Scientist: The target is a ComK family protein, and the site for our minibinder spans helices, strands and loops.

Target sequence: MELPISIHTMYLYQYGEVEGRTELRRFNEQTIIMDRTADQLLDDTLVLLGSSLKTRKSSARILMRTKKYIPIMMEAHLNWAFFQVHQNKQHYKAYINQKYVTYIEGSDEYTDITFLDGAKLRLPQKVKHVQKQYEKCICFVDTQHKIIKRQSLYDCR

Starting binder: SNLENARLLRNLDKEEKEEIARIQKRLLRMWEEGKGIGDLSIDELVDLRKRNIYRAVREIRARR

This is the structural model for those sequences.
């Protein structure tokens, strides 16, 4: 069975809150539209990994000491984590795989994310906000690796 | 560090973006043709591309 998202998924971009339509793009592939919400797509995959979106949000909130725009860890040892960009009033939600981001640019009105295959995603959000969420996600991955390494050292006693 | 690399790619100028685009295109072509890097997994290709990009941007800035 093929999962809707994989480690090679660069982003999920959900249009509107009324209908669950999500744009999904994998590295070096064309965009696919799915009739499901971004949260459903993530949760389906996380359930097969023995977790849930709710559990990953709770864990990240504790570790990052942050309450908003929580990064979602899929598999720490694969550096597979998404950062969030959304605004309720603008009726969109984006999950961006930090592994595939090359650079971020924009203005106070929009952000353009350029991915490793040259694909671009424009978000109606301030560039400083998007860059902040990207950097938080990187720190989250680094934090998880530090916890894993510390536990391995203790196990060697 | 990964955070330092992410911050390196803030505020890229035209030359730096053009070099990034050349790196992305070159490595994609090599992957598709199975030459030189054909044994790499997609994850390894991603890591190789990132390292090449960071090195290239640092070299451009060092020459200025």
């Amino acid at each position: 069975m093929e999962l809707p998202i994989s480690i090679h998924t660069m982003y999920l971009y959900q249009y509107g809150e009324v209908e669950g339509r999500t744009e999904l793009r994998r590295f070096n592939e064309q965009t696919i539209i799915m009739d499901r919400t971004a949260d459903q797509l993530l949760d389906d995959t996380l359930v097969l990994l023995g977790s849930s979106l709710k559990t990953r949000k709770s864990s990240a909130r504790i570790l990052m000491r942050t309450k908003k725009y929580i990064p979602i860890m899929m598999e720490a040892h694969l550096n597979w984590a998404f950062f969030q960009v959304h605004q309720n009033k603008q009726h969109y939600k984006a999950y961006i795989n930090q592994k595939y981001v090359t650079y971020i640019e924009g203005s106070d009105e929009y952000t353009d994310i350029t991915f490793l295959d040259g694909a671009k995603l424009r978000l109606p959000q301030k560039v400083k906000h998007v860059q902040k969420q990207y950097e938080k996600c990187i720190c989250f991955v680094d934090t998880q690796h530090k916890i894993i390494k510390r536990q391995s050292l203790y196990d060697c006693r | 560090s990964n955070l330092e690399n992410a911050r390196l790619l803030r505020n890229l100028d035209k030359e730096e973006k053009e070099e990034i685009a050349r790196i992305q295109k070159r490595l994609l072509r090599m992957w598709e043709e199975g030459k030189g890097i054909g044994d790499l997994s997609i994850d390894e290709l991603v890591d190789l591309r990132k390292r090449n990009i960071y090195r290239a941007v640092r070299e451009i800035r060092a020459r200025r």

Colleague: Every structure and effect here is computed, by comparing predicted interfaces, rather than measured. Each mutant is judged against the parent sequence, the best design so far.

Scientist: Does I20Y+L28Y improve recognition of the target?

Colleague: No, predicted recognition worsens. In the binder's second helix, I20 rests against target Y103 and L28 grazes target N28. With both tyrosines, the binder has no reliable placement. Their bulk may be responsible, but neither can be singled out.

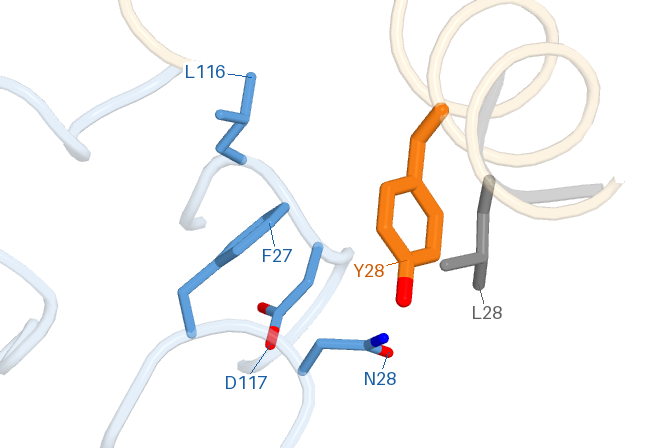
L28Y near target F27, N28, L116 and D117, with the old side chain gray, the new one orange and target residues blue. The close-ups each come from a single predicted structure, whose polar contacts are dashed; the text follows the consensus of the predictions, so the two can differ.

Scientist: True or false: N2R+Q24M strengthens binding.

Colleague: True, predicted binding improves, making this the parent sequence. In the first helix, N2 only brushes target I138 and D142, whereas R2 lies against target V141 and forms a salt bridge with D142. Q24M trades hydrogen bonds to target T102 and the F115 and L116 backbone for nonpolar contact with L116. Either substitution could supply the gain.

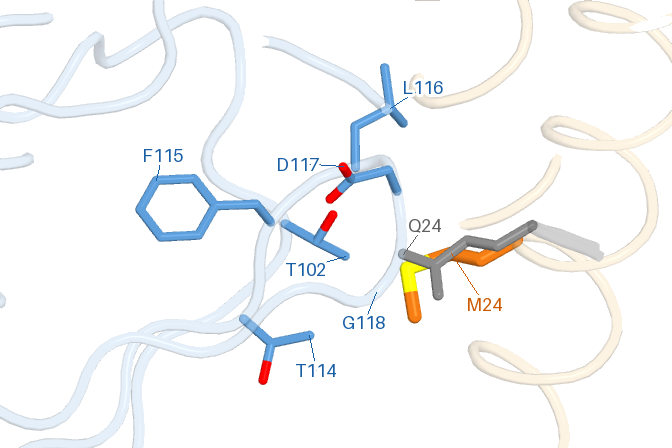
Q24M beside target T102, F115 and L116.

Scientist: Suppose L12F+L45F were introduced. What would happen to binding?

Colleague: It would probably weaken greatly. Binder position 12, in a loop, still touches target Y103, and position 45, in the third helix, still meets target F27. Binder R49 loses its packing against target L116, though that hardly explains so large a drop.

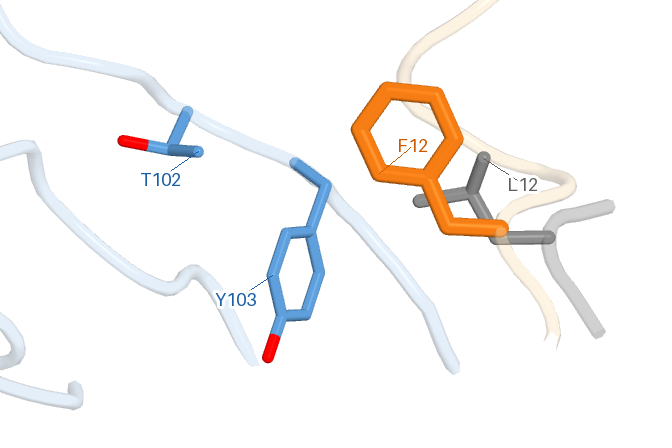
L12F beside target T102 and Y103.

Scientist: Is R2E+L12Y something I'd regret ordering?

Colleague: Probably; predicted binding gets much worse, and no dependable complex emerges. Glutamate would put a negative charge near target D142, the arginine's former partner. Tyrosine might also disturb the loop's fit against target Y103.

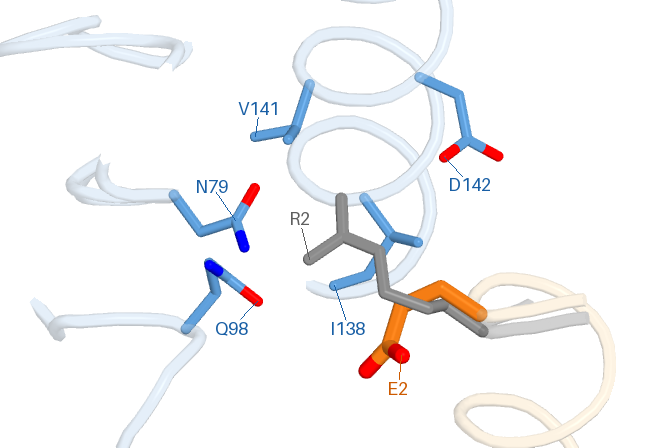
R2E near target V141 and D142.

Scientist: Can I order L3W+M24I without worrying about losing binding?

Colleague: No, binding is expected to drop sharply. Binder position 3 keeps target C139 but exchanges E135 for I138. Position 24 leaves target L116 for D117 and G118, possibly because branched isoleucine cannot follow methionine's flexible path.

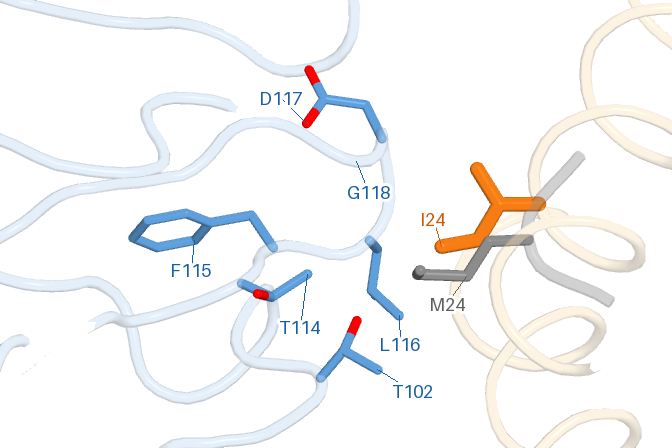
M24I near target L116, D117 and G118.

Scientist: Does R2N+L12G confer better recognition?

Colleague: No, modelled recognition is far worse, and the binder's placement is uncertain. Asparagine lacks the charge for the salt bridge to target D142, while glycine removes the side chain touching target Y103 and may loosen the loop.

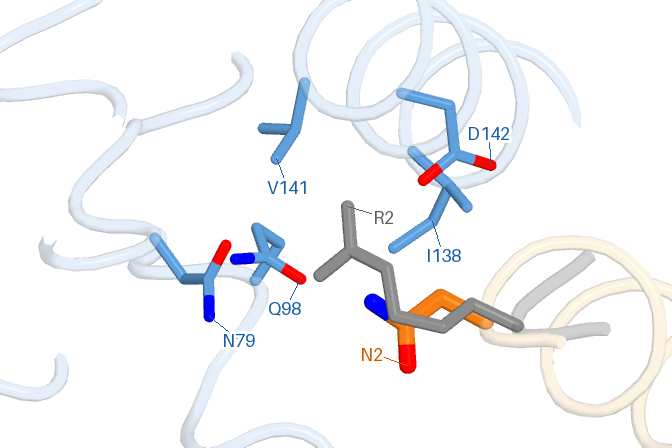
R2N near target I138, V141 and D142.

Scientist: True or false: L9Y+K17V strengthens binding.

Colleague: False; predicted binding gets much weaker. In the parent sequence, L9 sits against target T102, while K17 lies along target Y103 and pairs with E105. Valine has neither lysine's reach nor its charge, but without a trustworthy mutant structure that explanation remains an inference.

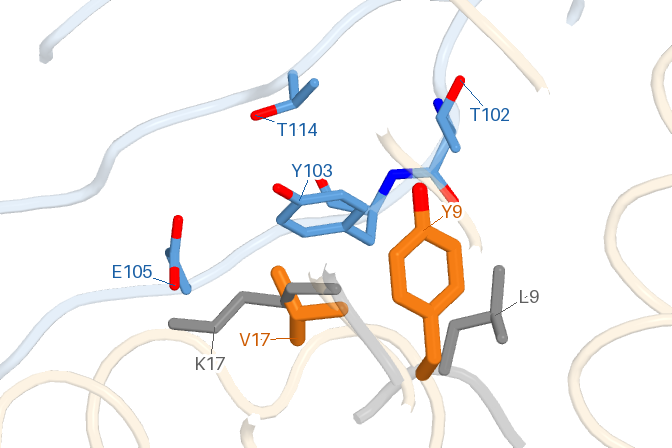
L9Y+K17V laid onto the parent's pose, near target T102, Y103 and E105.

Scientist: What would happen if L27I+L45F were introduced?

Colleague: Binding is predicted to improve greatly, and this becomes the parent sequence. In the second helix, I27 reaches target L116, where leucine has no lasting contact. Binder D43 gains a hydrogen bond to target N79, and binder K50 one to the target's V101 backbone. However, binder F45 and I42 lose target F27, and binder R49 leaves L116. The new nonpolar contact makes L27I a plausible contributor, though it isn't isolated.

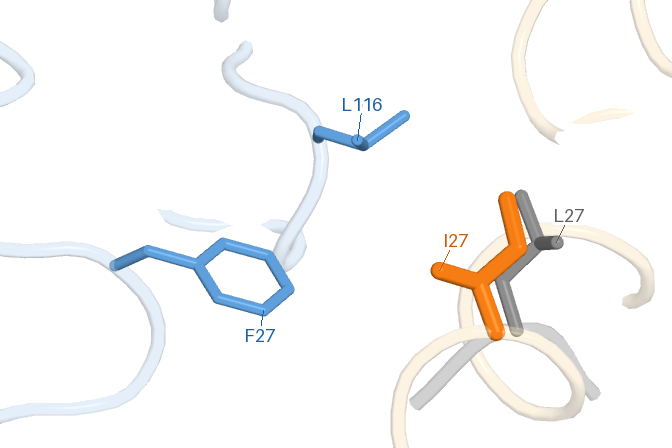
L27I beside target F27 and L116.

Scientist: Would I regret ordering L12I+D43E?

Colleague: Probably; computed binding is far worse, with no convincing arrangement of the pair. Binder D43, in the third helix, hydrogen-bonds to target N79 and forms a salt bridge with K99. Glutamate keeps the charge but adds length, and isoleucine changes the shape facing target Y103. Even conservative substitutions may upset a close fit.

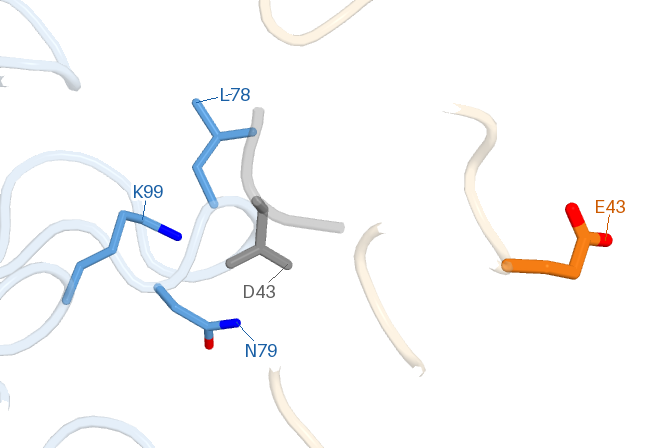
D43E laid onto the parent's pose, near target N79 and K99.

Scientist: Can I order I27M+V46Y without risking binding?

Colleague: No, predicted binding falls steeply. M27 loses isoleucine's contact with target L116, while Y46 touches the same target residues as valine: K99, Y100 and L116. Binder M24 also loses target T102, T114 and G118. New contacts from binder R2, I42 and R49 apparently cannot compensate.

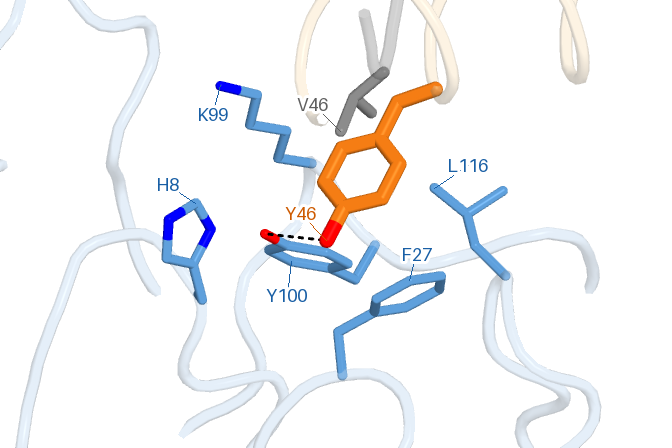
V46Y beside target K99, Y100 and L116.

Scientist: Does W31D+V46Q improve recognition?

Colleague: No, recognition is predicted to worsen. In the second helix, W31 covers target H8 and F27, whereas aspartate keeps only F27. Q46 retains target Y100 and L116 but loses K99. Both substitutions put polar groups where hydrophobic side chains pack, which may explain the loss.

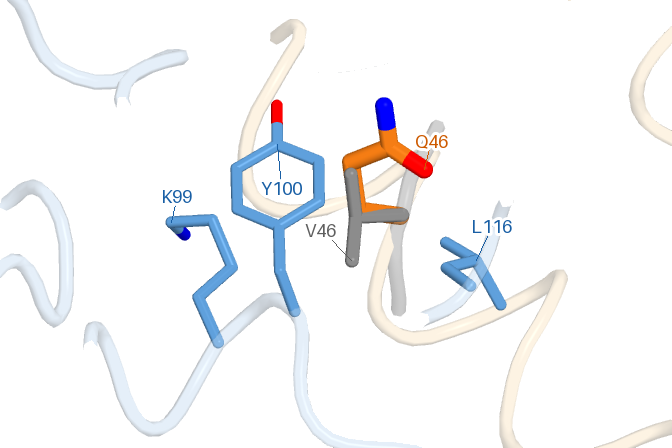
V46Q near target K99, Y100 and L116.

Scientist: True or false: L12W+K17Y strengthens binding.

Colleague: False; modelled binding weakens, and the binder sits differently. Both positions leave target Y103, and the salt bridge to target E105 disappears. W12 instead meets target Y134 and E135, while Y17 hydrogen-bonds to target E135 and the Q131 backbone.

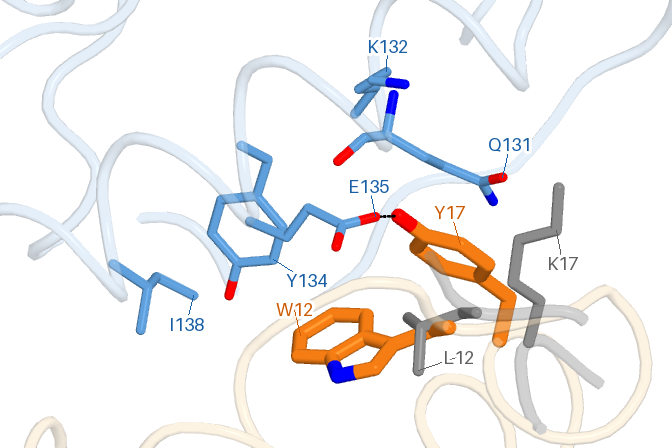
L12W+K17Y near target Q131, Y134 and E135, with the old binder laid onto the new pose.

Scientist: Suppose the binder carried F45L+R49I. What then?

Colleague: Binding is expected to improve, and this becomes the parent sequence. Neither F45 nor R49 holds a steady target contact. Restored L45 settles against target F27, as does binder I42, while I49 skims target F27 and L116. Leucine may fit better, or isoleucine may suit these nonpolar surroundings better than arginine. Farther away, binder R2 gains contacts with target Q98 and I138, although binder M24 and W31 shed some of theirs.

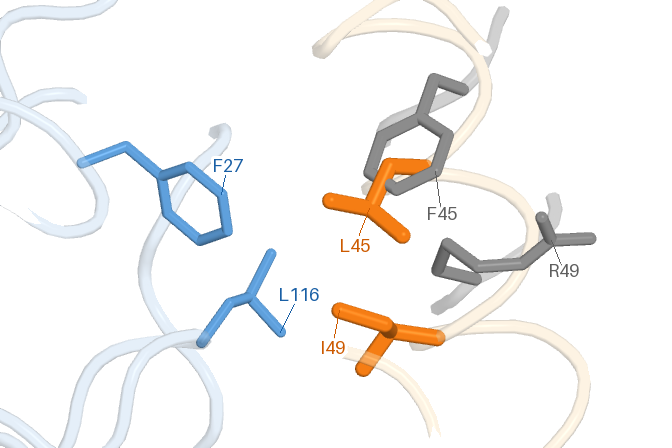
F45L+R49I beside target F27 and L116.

Scientist: Is L9I+I42M an order I'd regret?

Colleague: Probably; predicted binding gets worse. Binder position 9 shifts from target T102 to Y103, and M42 keeps target H8 and F27 but loses Y100. Binder R2 also loses target Q98 and I138, suggesting that the first helix shifts.

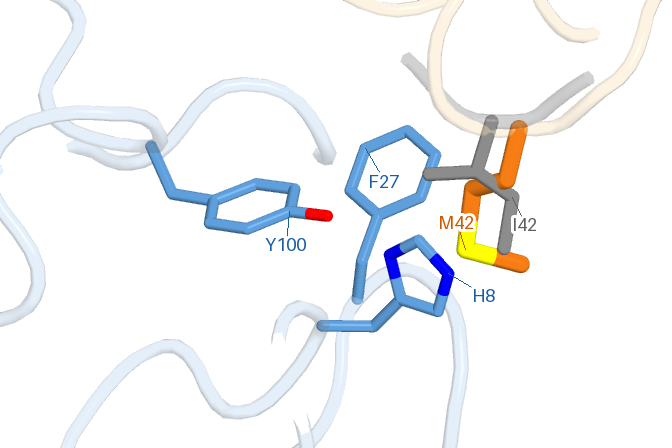
I42M beside target H8, F27 and Y100.

Scientist: Can I order K17I+I49H and count on keeping binding?

Colleague: No, a large drop is predicted. I17 still touches target Y103 but cannot form lysine's salt bridge with E105. H49 rests against target L116, and binder R2 loses a hydrogen bond to target N79. The missing charge pair is a reasonable suspect, though histidine may contribute.

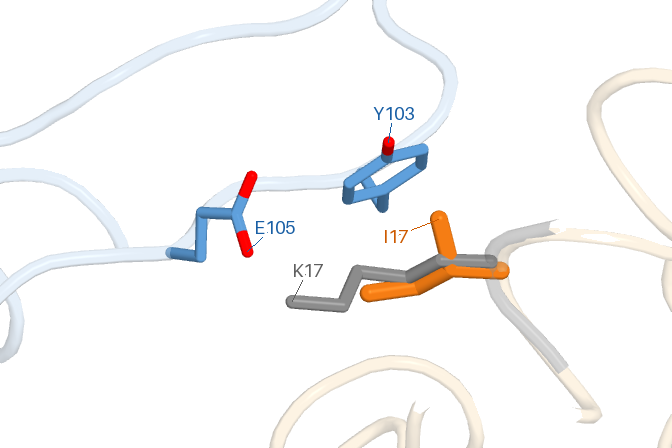
K17I beside target Y103 and E105.

Scientist: Does L12F+M24L confer improved recognition?

Colleague: No, predicted recognition worsens greatly. F12 still meets target Y103, while L24 keeps target L116 but loses T102. Binder R2 loses target Q98 and I138, and binder L28 leaves target N28. Both mutants containing L12F fare badly, which casts suspicion on it without isolating it.

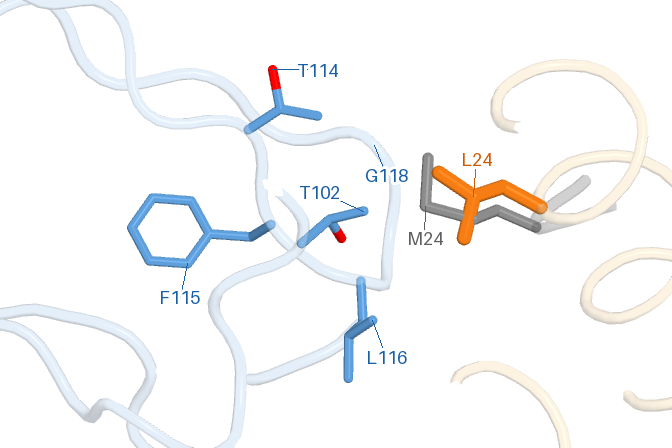
M24L near target T102 and L116.

Scientist: Which design comes out best overall?

Colleague: The one carrying N2R+Q24M+L27I+R49I, with leucine back at 45. Its modelled interface is confident, and it is predicted to bind far better than the start.

Final sequence: SRLENARLLRNLDKEEKEEIARIMKRILRMWEEGKGIGDLSIDELVDLIKRNIYRAVREIRARR

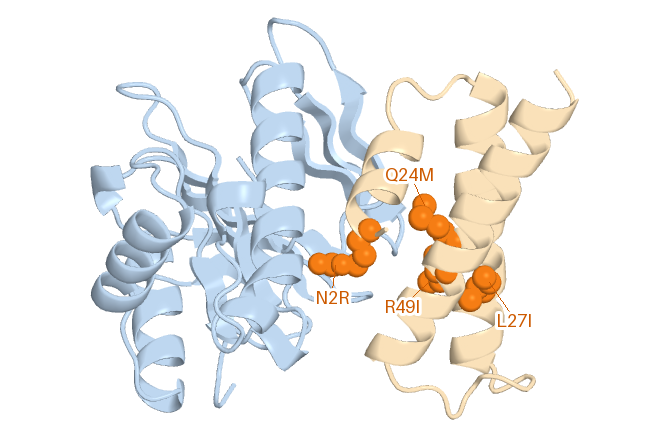
The whole final complex, with the target pale blue, the binder pale orange and side chains that differ from the start as orange spheres.

Scientist: What does this target want from a binder?

Colleague: The predictions favor nonpolar packing supported by salt bridges. Binder M24, L28, I42, L45 and V46 cover the target's F27, Y100 and L116 region, with isoleucines favored nearby at 27 and 49. Binder L9, L12 and I20 cover target T102 and Y103. For charge, binder R2 pairs with target D142, binder R7 and R10 with target E135, binder K17 with target E105, and binder D43 with target K99.

Because substitutions come in pairs, individual preferences remain tentative. Still, the predictions argue against removing the positive charge at binder positions 2 or 17, replacing L12, swapping M24 for a branched side chain, or putting a larger, more polar residue at 46.